A minibinder for an arrestin-like domain

The target is an arrestin-like N-terminal domain-containing protein from Panagrolaimus.

Target sequence: MVHVYIVLDTPTAIFQPLSTVSGRVIVENLKPLNVQSISLKVSGKASVKFFRSCGNHTVTYKKSENYIQKRLILWTKKDDEKLSIGSHAYRFKFQLPEKCLPQFNNKIGKIVYKLEAAIDIPWSLNKCKEITINVSPSLDLTKEITLLKPITYVTQEPLNASVSCFQKNSPVQLIISCL

Starting binder sequence: NKKYSLKEKIKLLKKIRKDLKSGKVKNENDLKDAIIEVKDIMEGSEVDNEEYYEILMDVAFLMFKLGVLFKQ

This is the structural model for those sequences.
């Protein structure tokens, strides 16, 4: 079989905006494989979603913004060679954009940064592996936030644990309750 | 007892959206004021209008991002 995994040069997987994320995609195969390419998909995305009830129907509203969306080709087959038995390492690096925000996740909205390593093998299901990374505030943003008092909203649980269907679907109320 | 009409609600939300996009909301206090304003606009009868919800969603998304920015 084949195993794919991602090893970051930064063990904590915590990065600041504008910093370089680097590491290796490791492919371990027990037999020669006809690999066409090995790639890494980088995705950083902020998204929100809410639901509104209309009679017996639910209307979903979504909004999203990509901070980074890249596909890095780490290796491409040159000839008719097969990937030999063993362990193979393919280095990668990319820079996070300046405007990316820290990771965040609640009921209404999330900011997620993902790396997906993929092996393209003809006549077979492609093997992939996904990990998440964490983004902290930049030093410049941290200085500005430090000079301003932090937001002290408590977001451990919703403002109203038992909420009517109508109030539960209010997007601003739900966002406020999660901040 | 006076409530905003649908037309007024949409107009006010468009203004808030503009303020959020333009950088007029610079800190957590500005954001708190904007959230209160949106809550006031949303009070009243249920609205059945797609433009209203599209603008409200834009406002909500901008506030979410600013909340994350100012929280840290």

Every structure here is computed, and every statement about binding is inferred from those models rather than measured.

Do A to I at position 60 and K to R at position 71, both in the binder's third helix, weaken binding?

Prediction: No, they strengthen it greatly. A60 only grazed the target's V172 and I175, whereas in a shifted pose I60 rests against its F50, as does the binder's M42. R71 leans on the target's F104, which K71 hardly reached. Longer side chains plausibly fill gaps, though neither mutation can be credited alone. Both carry forward in the template, the best design so far.

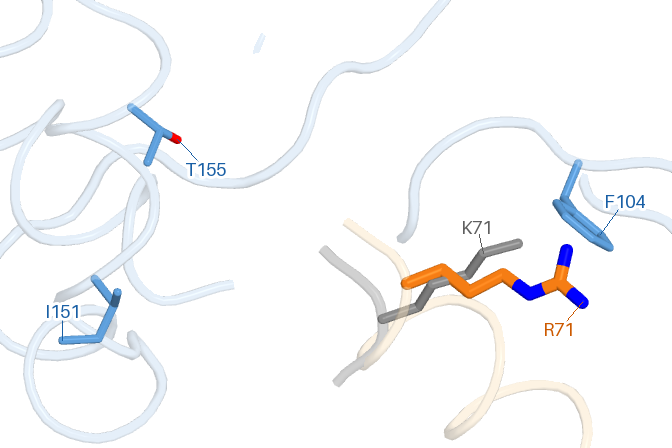
K to R at position 71, with the old side chain gray, the new one orange and target residues F104, I151 and T155 blue. Dashes in these pictures mark polar contacts in a single prediction; the description keeps to bonds found in a majority of the models.

Does F to Y at position 61, with V to M at position 68, improve on the template?

Prediction: No, it is a large step backward. On the third helix, F61 lay across the target's strand residues A46, S47, V48, K63, S64 and E65. The tyrosine hydrogen-bonds to E65 but loses both serines. M68 keeps the target's F104 and I111 and adds V172, while the binder shifts and I60 leaves the target's F50. Either bulkier side chain might disturb the fit.

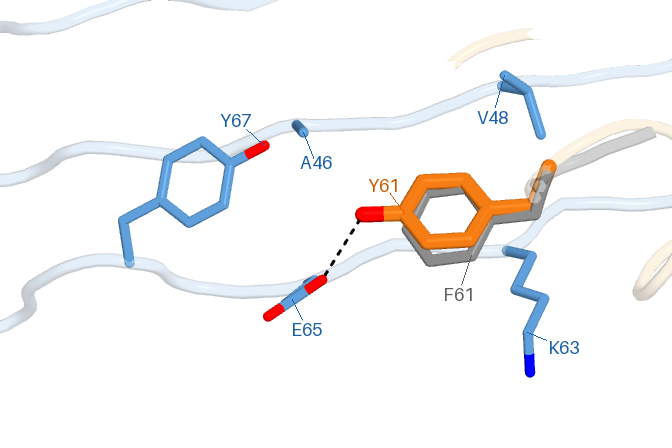
F to Y at position 61, near the target's A46, V48, K63 and E65.

Will F to D at position 61 improve, impair or maintain binding?

Prediction: It likely impairs it severely. No reliable bound arrangement emerges. A short, charged side chain probably cannot replace a ring spread over the target's strands, particularly near its acidic E65.

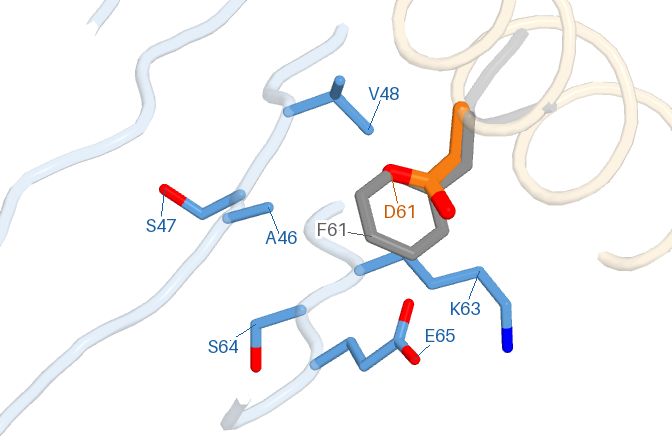
F to D at position 61, overlaid on the template's pose by the target's A46 to V48 and K63 to E65.

Does T in place of F at position 64 make a weaker binder?

Prediction: Yes, weaker. F64, one helical turn beyond F61, nestled among the target's V48, F104, G109, K110 and I111. T64 retains only F104, and the binder moves, its K65 leaving the target's L101. Threonine seems too small for this largely nonpolar site.

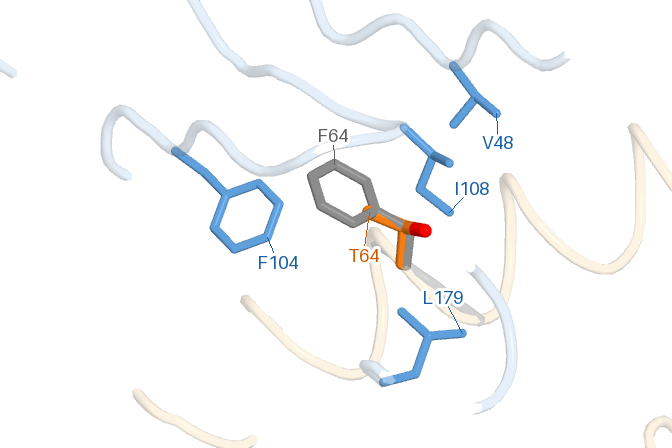
F to T at position 64, near the target's V48, F104 and I108.

Is a variant with F to V at position 61 and F to L at position 64 an improvement?

Prediction: No, it is far worse. In an altered pose, V61 holds only the target's V48 and K63, and L64 only its F104 and G109. Both remain hydrophobic, suggesting that size and shape matter too.

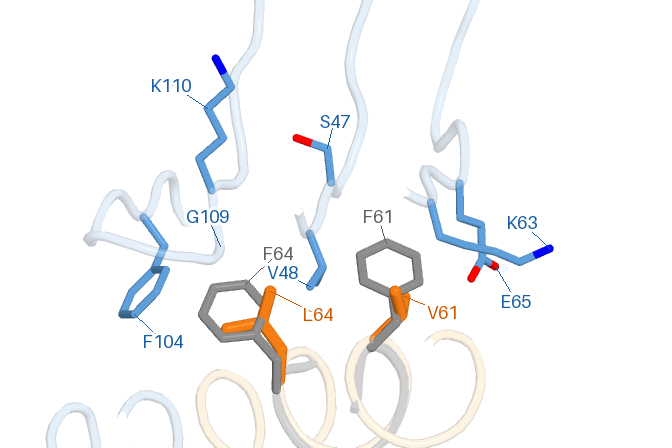
F to V at position 61 and F to L at position 64, near the target's V48, K63, F104 and G109.

How do M to F at position 57 and D to Q at position 58 affect binding?

Prediction: They likely impair it greatly. On the third helix, M57 touched the target's V48, F50, Y61 and K62; F57 keeps F50 and Y61 and trades the others for V59. Neutral Q58 gives up the salt bridge to the target's K63. The binder shifts, its M42 and Y53 losing the target's F50. The rigid ring, the lost charge or both could be responsible.

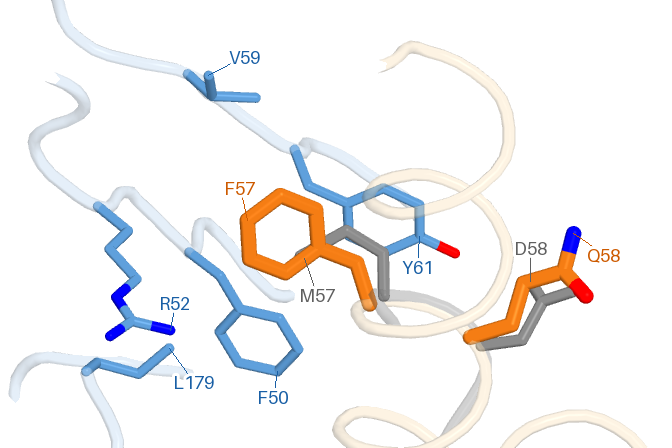
M to F at position 57 and D to Q at position 58, near the target's F50, V59 and Y61.

Does F to L at position 64 weaken binding by itself?

Prediction: Yes, though less than when paired with V61. Leucine reaches the target's V48, F104 and G109 but misses K110 and I111, and the shifted binder's I60 leaves the target's F50. Leucine apparently fills the ring's space only partly.

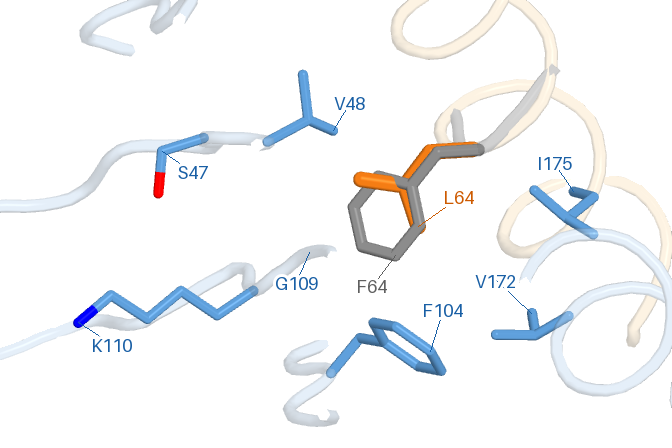
F to L at position 64, near the target's V48, F104, G109 and K110.

Is F to K at position 61 a gain over the template?

Prediction: No, it is a major setback. The binder adopts a different pose, with K61 against the target's F104 and away from all of the ring's former partners. As with aspartate, a charged side chain seems a poor substitute here.

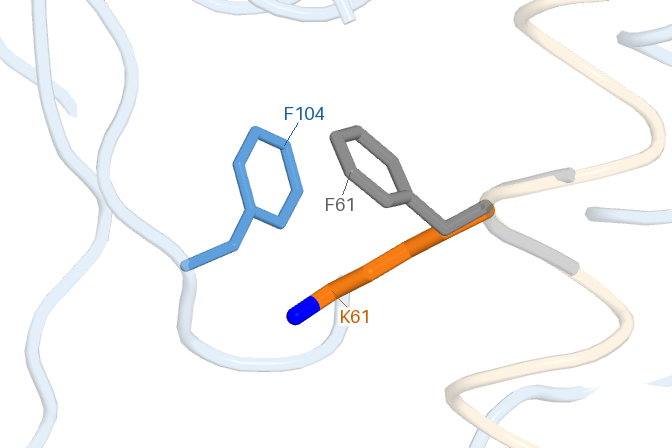
F to K at position 61, beside the target's F104.

Does F to Y at position 64 improve, impair or maintain binding?

Prediction: It likely maintains it. With some movement of the binder, the ring keeps the target's V48, F104, G109 and I111, adds N106 and I108, and hydrogen-bonds to N106 and the backbone of G109 and K110. These bonds may merely repay the cost of taking a hydroxyl out of water. The template keeps F64.

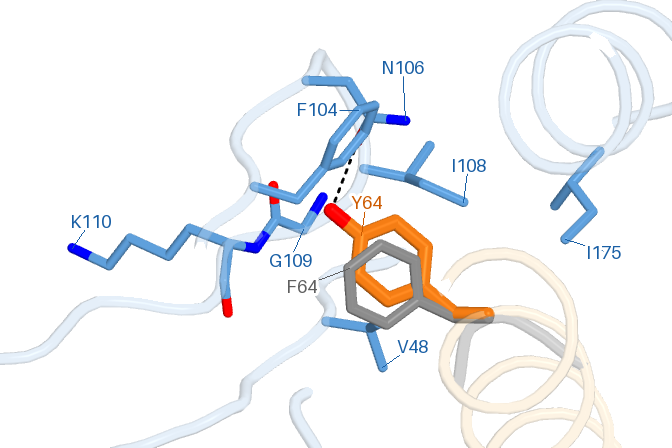
F to Y at position 64, near the target's F104, N106, G109 and K110.

Is binding weaker with K to W at position 65?

Prediction: Yes, much weaker. This third-helix lysine formed a salt bridge with the target's E65 and lay against its L101. Tryptophan keeps L101 and adds Y67 but cannot pair charges. The pose changes, also breaking the bridge between the binder's D48 and the target's R52. The added nonpolar surface apparently does not compensate.

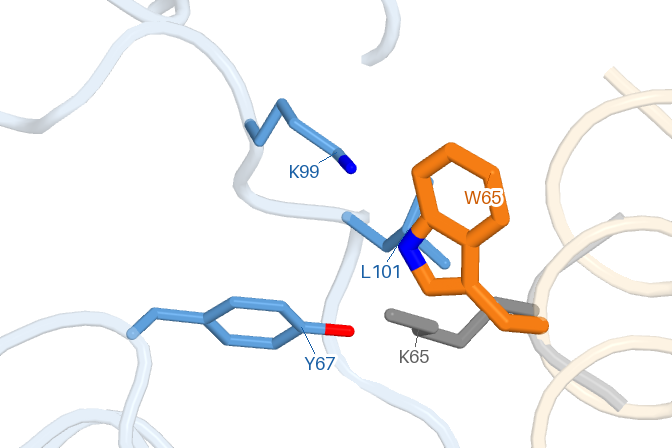
K to W at position 65, near the target's Y67, K99 and L101.

Does M to L at position 57 improve on the template?

Prediction: Yes, it is an improvement. L57 keeps the target's F50, Y61 and K62 and exchanges V48 for K63. The binder's E50 replaces its E46 as a partner of the target's R52 and hydrogen-bonds to the target's Y61. Leucine, less flexible than methionine, may seat the helix better. L57 joins the template.

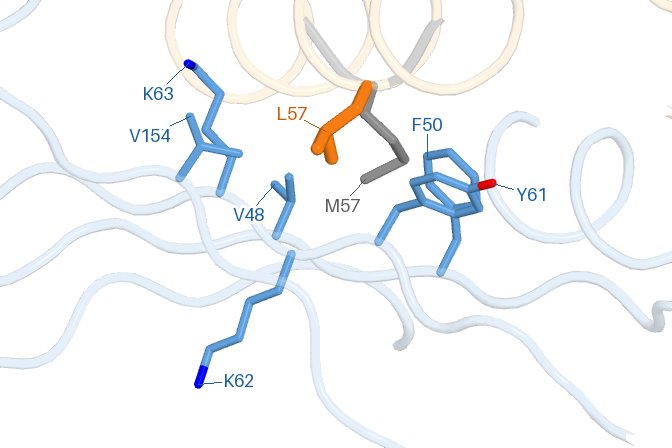
M to L at position 57, near the target's V48, F50, Y61, K62 and K63.

What do F to H at position 64 and V to L at position 68 do to binding?

Prediction: They likely impair it badly. The pose shifts, and H64 merely brushes the target's V48, F104 and C178. L68 keeps the target's F104 but loses I111. A smaller, more polar ring and a longer neighbor may both fit poorly, but their effects cannot be separated.

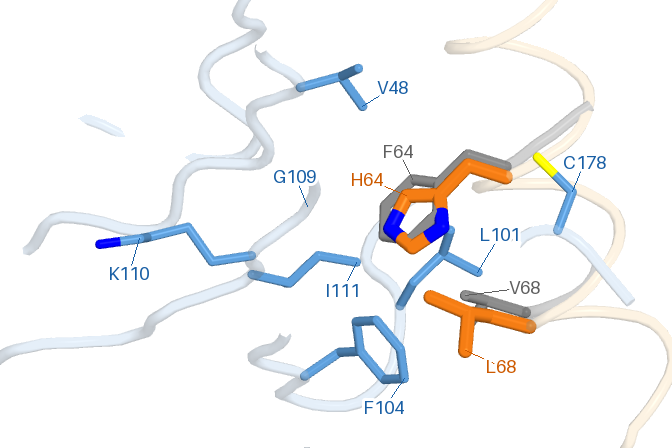
F to H at position 64 and V to L at position 68, near the target's V48, F104 and I111.

Do D to N at position 48 and M to F at position 63 make the binder weaker?

Prediction: Yes, weaker. In the loop before the third helix, N48 reduces a salt bridge with the target's R52 to a hydrogen bond. On that helix, F63 reaches the target's I175, where M63 had no consistent partner. The lost charge may outweigh the new packing, although the ring could carry its own cost.

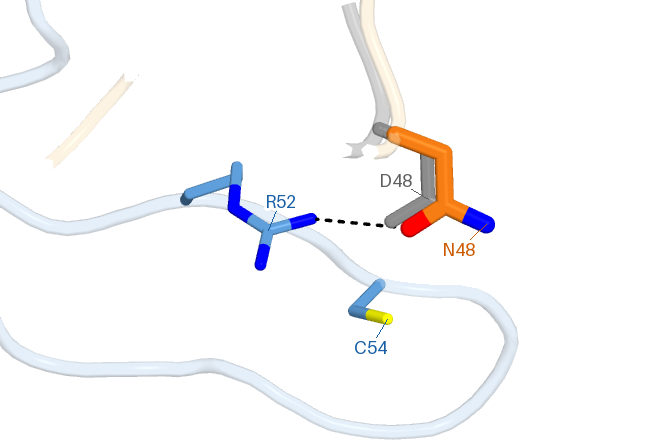
D to N at position 48, near the target's R52 and C54.

Is F to L at position 64, combined with K to A at position 65, an improvement?

Prediction: No, it falls far behind, with no dependable pose. L64 alone was less damaging, in an earlier template, so removing the lysine that paired with the target's E65 and touched its L101 probably adds to the loss.

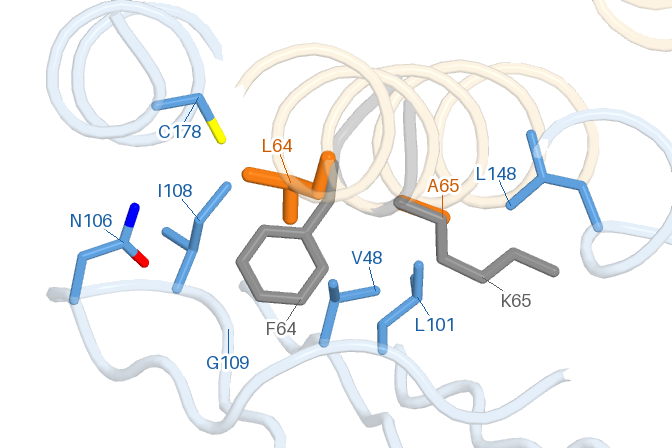
F to L at position 64 and K to A at position 65, overlaid on the template's pose near the target's V48, L101 and G109.

Will F in place of K at position 39 improve, impair or maintain binding?

Prediction: It likely impairs it. On the second helix, K39 lay against the target's I176, while F39 meets its V172 instead. The binder shifts, its I35 leaving the target's L179 and its L31 arriving there. These exchanges do not clearly explain the decline.

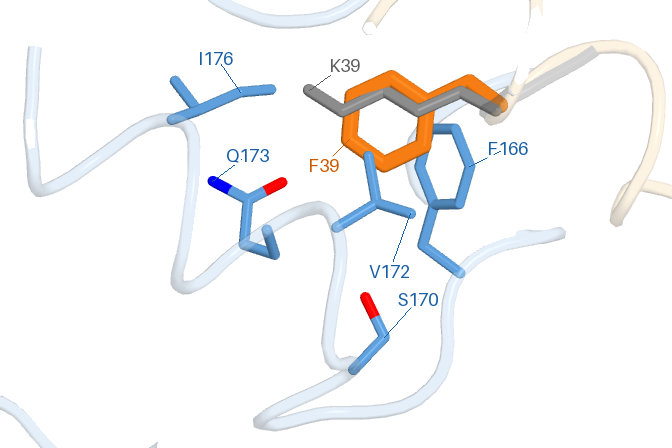
K to F at position 39, near the target's F166, V172 and I176.

Do E to I at position 50 and D to L at position 58 weaken binding?

Prediction: Yes, greatly. Early in the third helix, E50 paired with the target's R52 and hydrogen-bonded to its Y61; in the shifted pose, I50 has no lasting partner. L58 still touches the target's K63, without the salt bridge. Nonpolar side chains probably suit these basic partners poorly, and the template is retained.

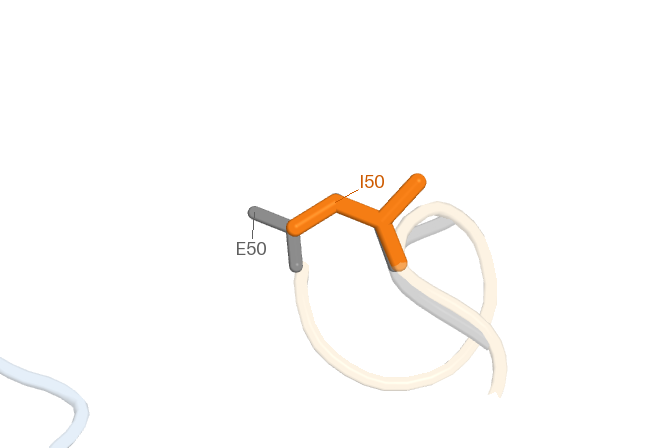
E to I at position 50, with no target residue close enough to be drawn.

The best design overall carries M to L at position 57, A to I at position 60 and K to R at position 71. It is predicted to bind far better than the starting design, with a confidently modelled interface.

Final binder sequence: NKKYSLKEKIKLLKKIRKDLKSGKVKNENDLKDAIIEVKDIMEGSEVDNEEYYEILLDVIFLMFKLGVLFRQ

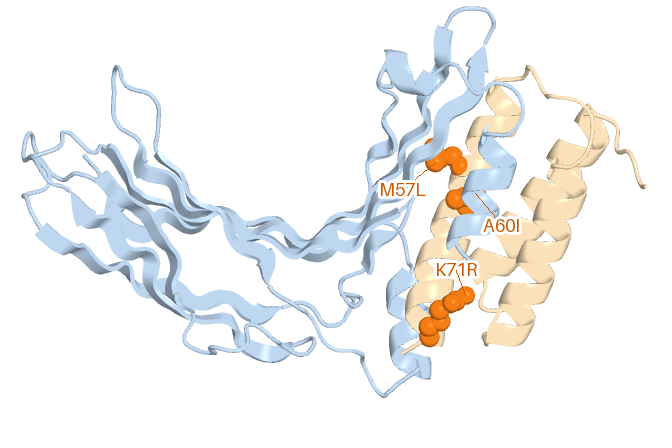
The whole final complex, with the target pale blue, the binder pale orange and side chains that differ from the start as orange spheres.

What does this target want from a binder?

The predictions favor a helix that lays hydrophobic side chains across the target's strands. At its center, the binder needs phenylalanine at position 61, over the target's A46 to V48 and K63 to E65, and phenylalanine or tyrosine at position 64, between the target's V48, F104 and I111. The binder's L57 and I60 flank these against the target's F50, and its V68 covers the target's F104 and I111. R71 arrived together with I60, so its own value is uncertain.

Around this core, the models favor matched charges: the binder's D48 and E50 with the target's R52, its D58 with the target's K63, and its K65 with the target's E65. Every variant that removed one of these charges was predicted to bind less well, though most carried a second mutation. The predictions also argue against charged side chains at binder position 61, smaller ones at 64, and bulky rings replacing the lysines at 39 and 65.